# Redesigning an antibody Fv against an archaeal BFN domain-containing protein

The target is a BFN domain-containing protein from Archaea, and the sequence used may be one domain of it. The binder is an antibody Fv with a heavy chain (HC) and a light chain (LC). The structures and the binding effects alike are calculated; none has been measured.

Target sequence: MPDELPDTDEEYVLAKISYVGFADPRGQEGIVKLKTFEGKEFPMRAFSGEVARHILRFRDGDKNTIPTIYNLVEEIAVIQDLLLMEVRVYQSGSVLRANLYFKSRKENLVLRNYRASDSIALAAYYDVPIKVRKKLFEEAIQQ

Starting Fv, HC then LC: VH: QVQLVQSGAEVKKPGSSVKVSCKVSGGSFSLSLINWVRQAPGQGLEWMGRILPLDGSTNYAQKFQGRVTITADESTSTAYMELSSLRSEDTAVYYCARFLRPRNVPIWGQGTMVTVSS VL: DIQMTQSPSSLSASVGDRVTITCQASQDIRGRLNWYQHKPGKAPNLLISDRNRLQTGVPSRFSGSGSGTHFTFTISSLQPEDIATYYCQHNPRNISMTFGQGTKLEIK

Predicted structure:
Amino acid sequence: MPDELPDTDEEYVLAKISYVGFADPRGQEGIVKLKTFEGKEFPMRAFSGEVARHILRFRDGDKNTIPTIYNLVEEIAVIQDLLLMEVRVYQSGSVLRANLYFKSRKENLVLRNYRASDSIALAAYYDVPIKVRKKLFEEAIQQ
Amino acid sequence: QVQLVQSGAEVKKPGSSVKVSCKVSGGSFSLSLINWVRQAPGQGLEWMGRILPLDGSTNYAQKFQGRVTITADESTSTAYMELSSLRSEDTAVYYCARFLRPRNVPIWGQGTMVTVSS
Amino acid sequence: DIQMTQSPSSLSASVGDRVTITCQASQDIRGRLNWYQHKPGKAPNLLISDRNRLQTGVPSRFSGSGSGTHFTFTISSLQPEDIATYYCQHNPRNISMTFGQGTKLEIK
């Protein structure tokens, strides 16, 4: 069954980043583990070590040393009176995607189908909730 | 450059209310988390509550729940803190502080002295 | 529901002394603890963010360390202008500002 619009809150569970690291000594591939309050873990691999490095920086509070694309997203959002509220991670086919939930003055905005790794990094930058679709814990997918 | 300018000192009687203003110049008012913090003589810094002007959402410290109301006026870029049923122990300097969520370095107002005396 | 407990509540030291103040959080907050200096008649002044990041213009004699639930603030060589009350502070989910009870620092 394809995920046409996985946007109901009841299909998602809150998760925290429980681990960030690298799959190799040179730091070329990142690893992120997401953990629910109940202790279920979902590992995510096969993404750039650069993104993992950004997640580490942001969790340590380093958001202003050198402006990056994450800072640019914030600047544009501020100009448009948009505030990131949460990120929701789901599976689309064999890949992990994410939707970005922004609050605005008139209506909420959902930006859809971004890479999960980049979206988790953005969530770490904003320090906002990451939710994971419950189906991901039924079958682990990592390619 | 962001600046926060608060209203002037006030002297109030017990049982009355006070409303302190905080005007934000520069930056986005709508996305600013506006916090209110006070310090009574001989006491520590005490958080009272906050507002997000974008949607008007508020959170209040349990100690002040029911007595404090925080509001925002987007047209004047001004936040307000109203404290009702004043007591002598509400004599304090009241500060507003503003920050944007991803960057948790606040900018403070100059403070407003409120004296509650008979 | 996070509480911040500072120790000591007051401290006297001489110019040139090493000063240490501790802060304990009721829950694991990783490294998300700030240190403020507050002088009478002035707004609170952020010295250190996120455990150990000195703010611009803050002298290098100030430092912070720790993680999880136990944090330390240090002045390596006390100066006369450092007389103030110092607070640890945490922003739970950026919704609120939680302060410790403060440490009043005086010169002997």

Residues are numbered sequentially along each chain, not by an antibody scheme.

The site on the target combines helices, strands and loops. Its acidic residues include E74 on a helix and D62, D81 and D127 in loops. Its basic residues include R59, K63, K103 and R105, and its less polar surface includes V78, L82, L83, Y125 and Y126. In the starting model, HC CDR-H1 and CDR-H2 cover D81 to R105. CDR-H3 reaches E74 and the two tyrosines, with HC R103 forming a salt bridge to E74. The light chain lies near R59 to D62 and D127. In each round below, replacements are made on the parent, the best design so far.

## HC R101->L, HC P102->L and LC R32->E

Two replacements fall in CDR-H3 and one in CDR-L1. HC R101 makes only slight contact with the target, around L83 and Y126. HC P102 packs against target E74, Y125 and Y126, and its backbone hydrogen-bonds to K63. LC R32 forms a salt bridge with target D127, though it also sits near the like-charged K63.

The triple variant ranks far lower in the prediction, and the parent is kept. The model no longer places the binder with confidence, so there are no new contacts to interpret. Losing the positive charge opposite D127 may contribute, but the three changes cannot be separated.

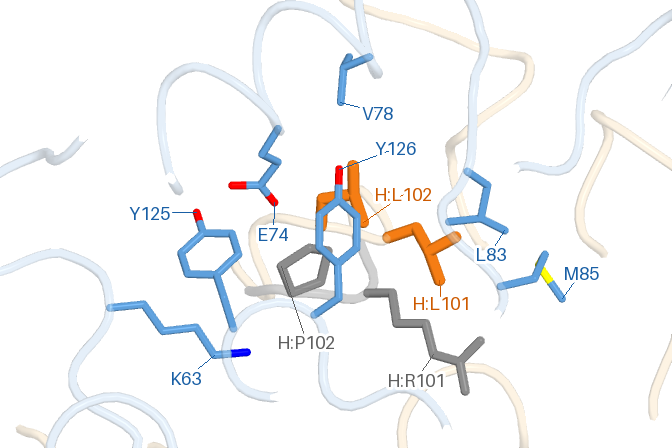
Close-up of HC R101->L and P102->L near target E74, L83, Y125 and Y126, with old side chains gray, new ones orange and target residues blue. In every panel, a dashed line is a polar contact in that particular model; the text goes by what most predictions agree on, which may be fewer bonds.

## HC L31->H, LC R32->V and LC R51->H

HC L31, in CDR-H1, packs on target V78, D81 and L82. LC R32 again pairs with D127, while LC R51, in CDR-L2, only brushes D60.

This variant comes out far behind in the prediction, and the parent stays. Again the binding pose is uncertain. Histidine is more polar than leucine and valine cannot pair with D127, so either change could plausibly hurt; the round does not show which one does.

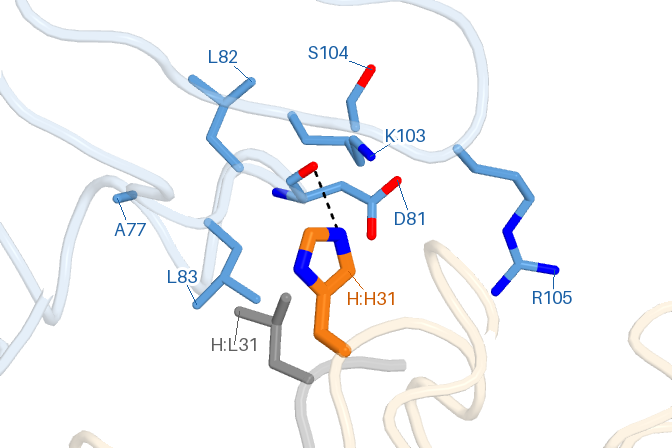
Close-up of HC L31->H near target D81, L82, L83 and K103.

## LC R93->G

LC R93 lies in CDR-L3 and has no steady contact with the target in the parent. Glycine removes its whole side chain.

The variant is a far poorer predicted binder, so the arginine remains. The pose becomes uncertain, and the parent's contacts do not explain so large a drop.

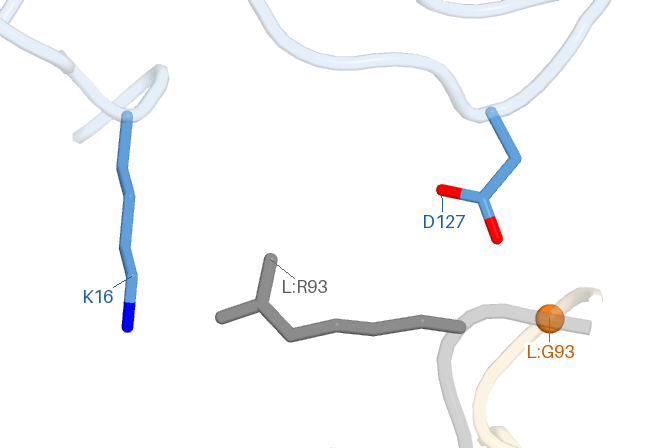
Close-up of LC R93->G near target K16 and D127, with the variant laid onto the earlier design's pose.

## LC G31->S

LC G31, in CDR-L1, makes no steady contact with the target. Serine adds a small polar side chain.

The variant comes out ahead in the prediction and becomes the new parent. S31 lightly touches target R59 and D60. Elsewhere, LC R53 now packs on G61, and the side chain of LC R93 hydrogen-bonds to the backbone of D127 and V128. The gain may come from this wider set of light-chain contacts.

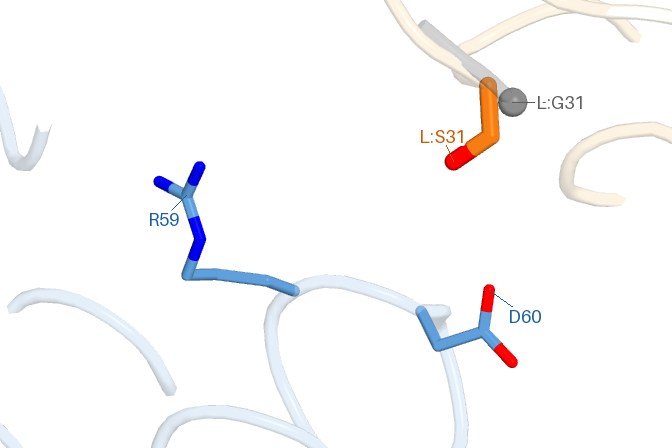
Close-up of LC G31->S near target R59 and D60.

## HC R101->E, LC R32->N and LC R93->W

HC R101 still makes only slight contacts, now including target E74. LC R32 and LC R93 both form salt bridges with D127, and R93 keeps its hydrogen bonds to the target backbone.

The combination ranks far lower in the prediction, leaving the parent unchanged. N32 only grazes D127, and W93 packs on V128 and P129 instead of pairing with the aspartate. HC E101 sits near the like-charged E74, and HC R103 loses its salt bridge there. Lost charge pairing is a likely reason, though no single replacement can be blamed.

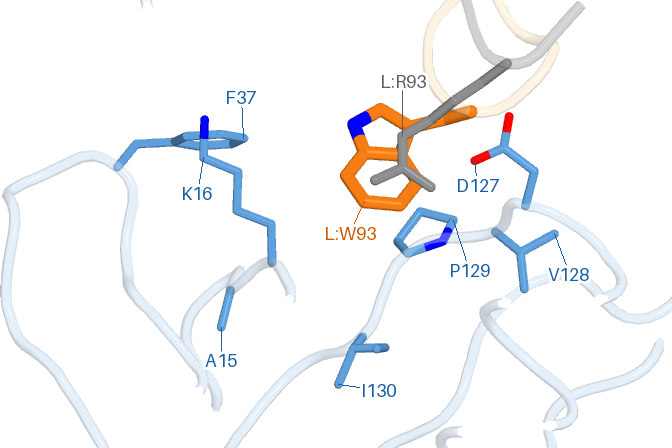
Close-up of LC R93->W near target D127, V128 and P129.

## LC N94->Y

LC N94, next to R93 in CDR-L3, has no steady target contact. Tyrosine is larger and aromatic.

It proves a poorer predicted binder, and N94 is retained. Y94 finds no steady contact either, while neighboring R93 loses its hydrogen bond to the backbone of V128. That loss may account for the drop.

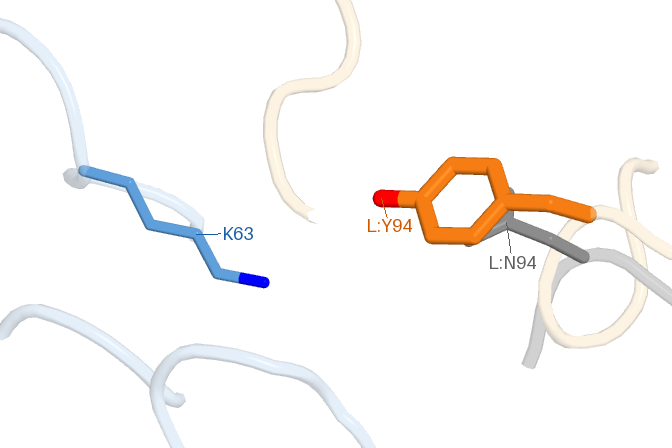
Close-up of LC N94->Y near target K63.

## HC R101->P

HC R101 lightly touches several target residues, from E74 and L83 to V128, without a firm interaction. Proline is smaller and uncharged.

This version ranks higher in the prediction and is carried forward. P101 keeps only slight contact with E74 and L83, while LC R93 now packs on P129. The new contacts at position 101 do not themselves explain the gain.

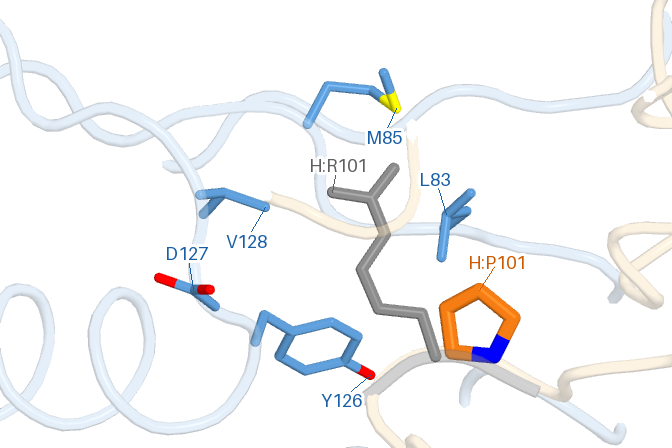
Close-up of HC R101->P near target L83, M85, Y126, D127 and V128.

## HC S30->H, HC L54->E and HC P102->K

HC S30 hydrogen-bonds to target D81. HC L54, in CDR-H2, packs on K103, S104 and R105, and HC P102 holds its place against E74 and the tyrosines.

The triple variant falls far behind in the prediction, so none of its changes is kept. Its pose is not confidently defined. Three contacting positions change at once, and the model cannot say which matters most.

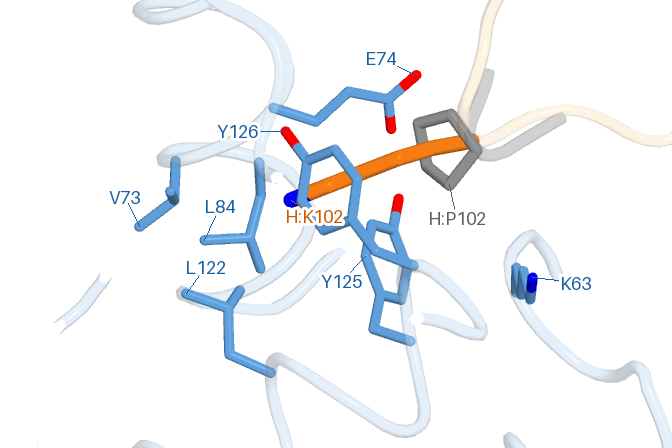
Close-up of HC P102->K near target K63, E74, Y125 and Y126, with the variant laid onto the earlier design's pose.

## HC L31->I, HC P102->L and LC R53->L

HC L31 packs on target V78, D81 and L82, and HC P102 on E74, Y125 and Y126. LC R53, in CDR-L2, packs on G61 and D62 and forms a salt bridge with D62.

This is a far poorer predicted binder, and the parent holds. I31 loses L82. L102 keeps its packing but not the backbone hydrogen bond to K63, and L53 cannot replace the salt bridge. HC R103 also loses its hydrogen bonds to N64 and Y125. The lost polar contacts probably matter, but their causes remain mixed.

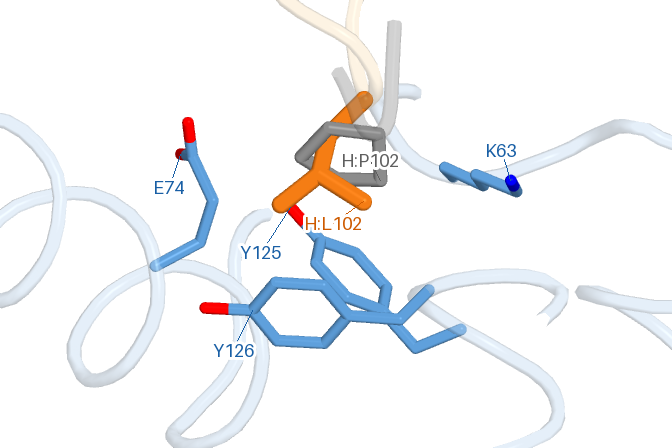
Close-up of HC P102->L near target K63, E74, Y125 and Y126.

## HC R103->L

HC R103, in CDR-H3, forms a salt bridge with target E74, packs on it, and hydrogen-bonds to N64 and Y125. Leucine is of moderate size but has no charge.

Alone, this replacement ranks far lower in the prediction, and R103 stays. L103 merely grazes N64. The likely reason is that leucine cannot pair with E74.

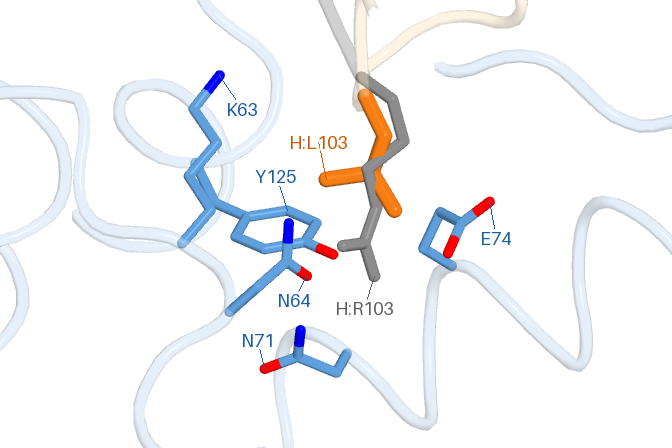
Close-up of HC R103->L near target N64, E74 and Y125.

## HC L54->F, LC R53->A and LC R93->K

HC L54 packs on target K103, S104 and R105. LC R53 pairs with D62, and LC R93 packs on P129.

The combination comes out far behind in the prediction and is dropped. F54 actually gains contact with L83 and a backbone hydrogen bond to R105, and K93 forms a salt bridge with D127. Yet A53 has no steady contact, and HC D55 loses its salt bridge with K103. These lost charge pairs may outweigh the gains.

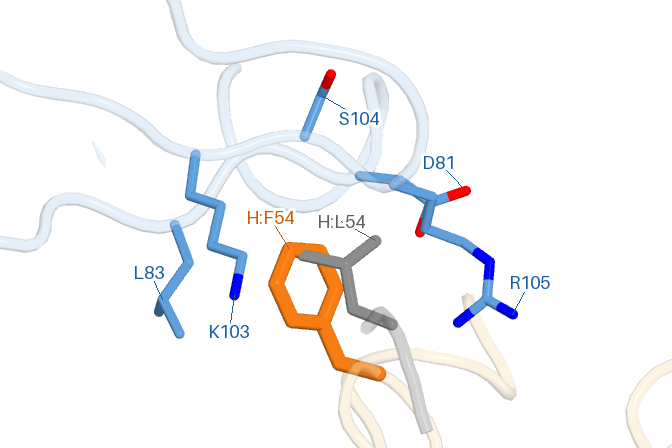
Close-up of HC L54->F near target D81, L83, K103, S104 and R105.

## LC S31->D

In the present parent, the side chain of LC S31 hydrogen-bonds to the backbone of target R59. Aspartate adds a negative charge.

The variant is a poorer predicted binder, and serine remains. D31 has no steady contact; nearby, LC D50 loses its packing on G61 and LC R53 its contacts with D62. The charge near D60 may be unwelcome, but R59 is also close, so this stays tentative.

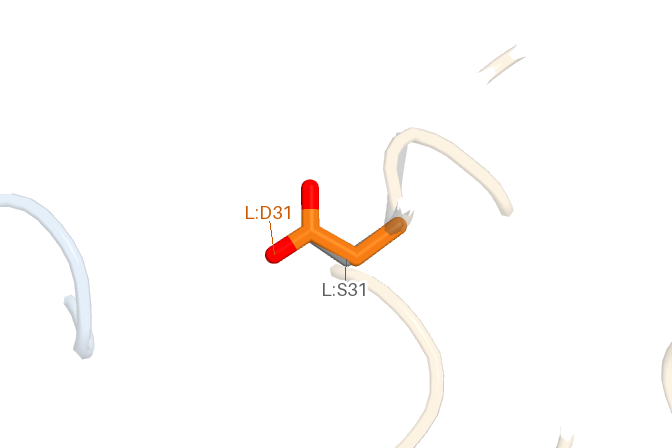
Close-up of LC S31->D, with the old binder laid onto the new pose and no target residue close enough to be drawn.

## HC R103->I

HC R103 is tested again, with its salt bridge to target E74 and hydrogen bonds to N64 and Y125 in place. Isoleucine is uncharged and branched.

The prediction puts it far behind, and the parent does not change. I103 only skims N64, and LC R53 also loses its salt bridge with D62. As with leucine, the missing positive charge is the likely problem.

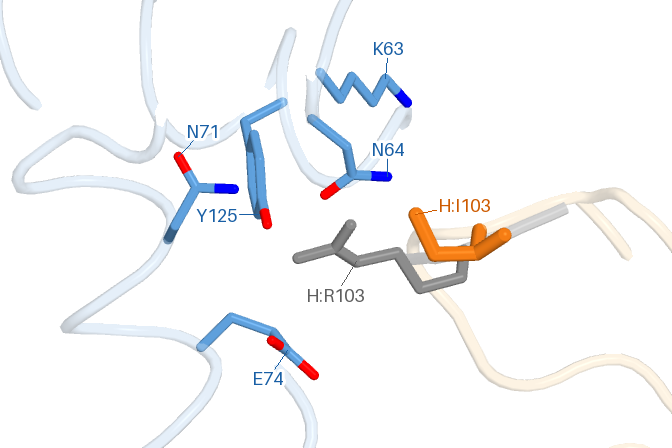
Close-up of HC R103->I near target N64, E74 and Y125.

## HC S28->A, HC S57->Y and HC P102->L

HC S28 lightly touches target V78 and D81, while HC S57 has no steady contact. HC P102 keeps its packing on E74, Y125 and Y126 and its backbone hydrogen bond to K63.

This variant ranks far lower in the prediction, so the parent survives. The pose is uncertain, and the contacts cannot apportion the loss.

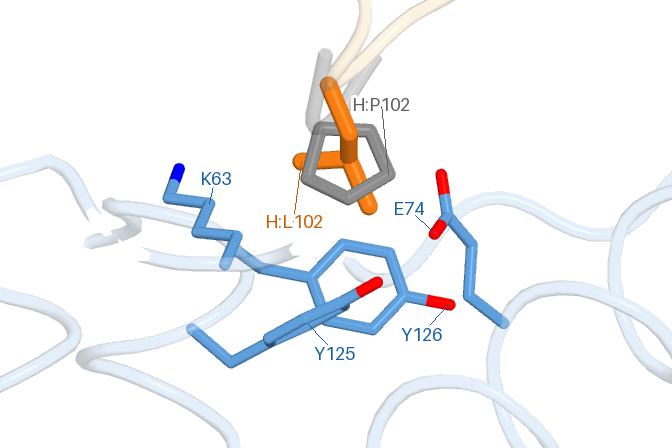
Close-up of HC P102->L near target K63, E74, Y125 and Y126.

## HC G56->D, HC L100->R and LC R53->K

HC G56, in CDR-H2, has no steady contact. HC L100, in CDR-H3, lightly touches target V78, and LC R53 forms its salt bridge with D62.

The triple variant is a better predicted binder and becomes the parent. R100 packs on V78 and forms a salt bridge with E74. K53 pairs with D60, hydrogen-bonds to its backbone and packs on D62. D56 still touches nothing steadily, and HC L31 loses L82. The added charge pairing probably helps, but the three replacements are not tested apart.

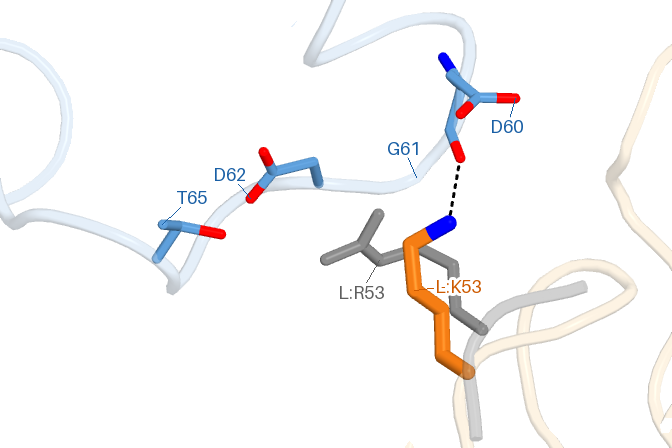
Close-up of LC R53->K near target D60, G61, D62 and T65.

## HC L54->I

HC L54 packs on target K103, S104 and R105. Isoleucine has the same number of carbons but branches closer to the backbone.

It ranks lower in the prediction, and leucine is kept. I54 packs only on R105, although HC L31 and L52 gain contacts with the strands. The narrower packing at position 54 is a plausible cause.

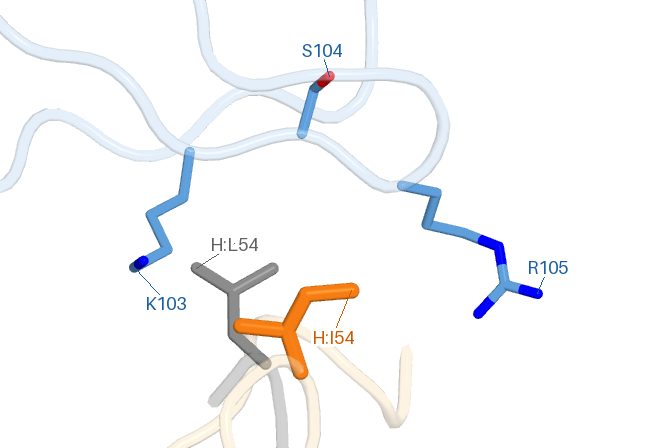
Close-up of HC L54->I near target K103, S104 and R105, with the old binder laid onto the new pose.

## LC N94->Y, on the newer parent

LC N94 still has no steady target contact when tyrosine is tried here again.

This time the prediction is practically level, and the parent is retained. Y94 slightly touches target K63, Y126 and D127, and HC S30 gains a hydrogen bond to D81. These additions bring no clear predicted benefit.

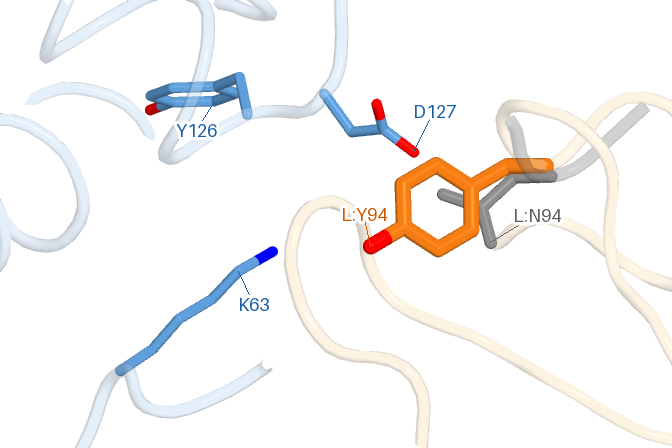
Close-up of LC N94->Y near target K63, Y126 and D127.

## The final design

The overall best is the parent from the G56->D, L100->R and R53->K round. It also carries LC G31->S and HC R101->P, and it ranks far higher than the starting Fv in the prediction, with a confidently modelled interface.

Final Fv, HC then LC: VH: QVQLVQSGAEVKKPGSSVKVSCKVSGGSFSLSLINWVRQAPGQGLEWMGRILPLDDSTNYAQKFQGRVTITADESTSTAYMELSSLRSEDTAVYYCARFRPPRNVPIWGQGTMVTVSS VL: DIQMTQSPSSLSASVGDRVTITCQASQDIRSRLNWYQHKPGKAPNLLISDRNKLQTGVPSRFSGSGSGTHFTFTISSLQPEDIATYYCQHNPRNISMTFGQGTKLEIK

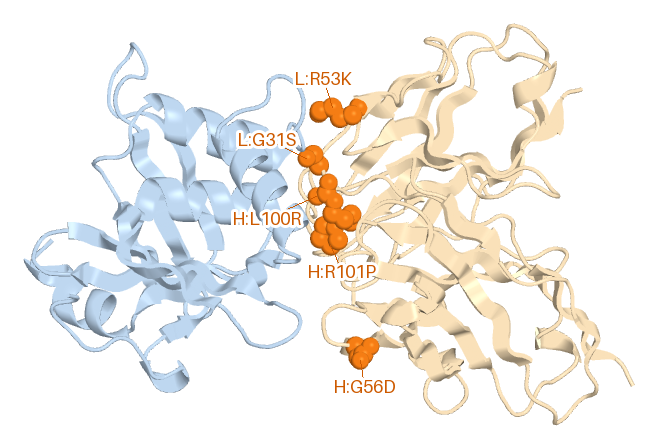
The whole final complex, with the target pale blue, the binder pale orange and the side chains that differ from the start shown as orange spheres.

## What this target wants from a binder

The predictions favor positive charge facing target E74. HC R103 is the clearest case: leucine and isoleucine, each tried alone, both rank far lower. HC R100 adds a second salt bridge to E74 in the final design, though its own effect is not isolated. At HC 101, proline is favored over arginine; leucine and glutamate appear only in losing combinations.

HC P102 is best left alone. Every variant with leucine or lysine there falls far behind, but always alongside other changes. At HC 54, leucine suits the K103 to R105 surface better than isoleucine does, while phenylalanine and glutamate fail only in company. HC L31 packs on V78 and D81, and its histidine and isoleucine variants have the same limitation.

On the light chain, a small polar serine at 31 is favored over both glycine and aspartate. Position 53 appears to want a basic side chain near D60 and D62: lysine features in a winning combination, leucine and alanine in losing ones. LC R32 pairs with D127, and every combination that removes it ranks far lower. LC R93 should also stay, since glycine alone is heavily penalized, even if the contacts do not fully say why. Tyrosine at LC 94 offers no predicted advantage. Above all, the predictions advise against giving up basic side chains that face this target's acidic residues.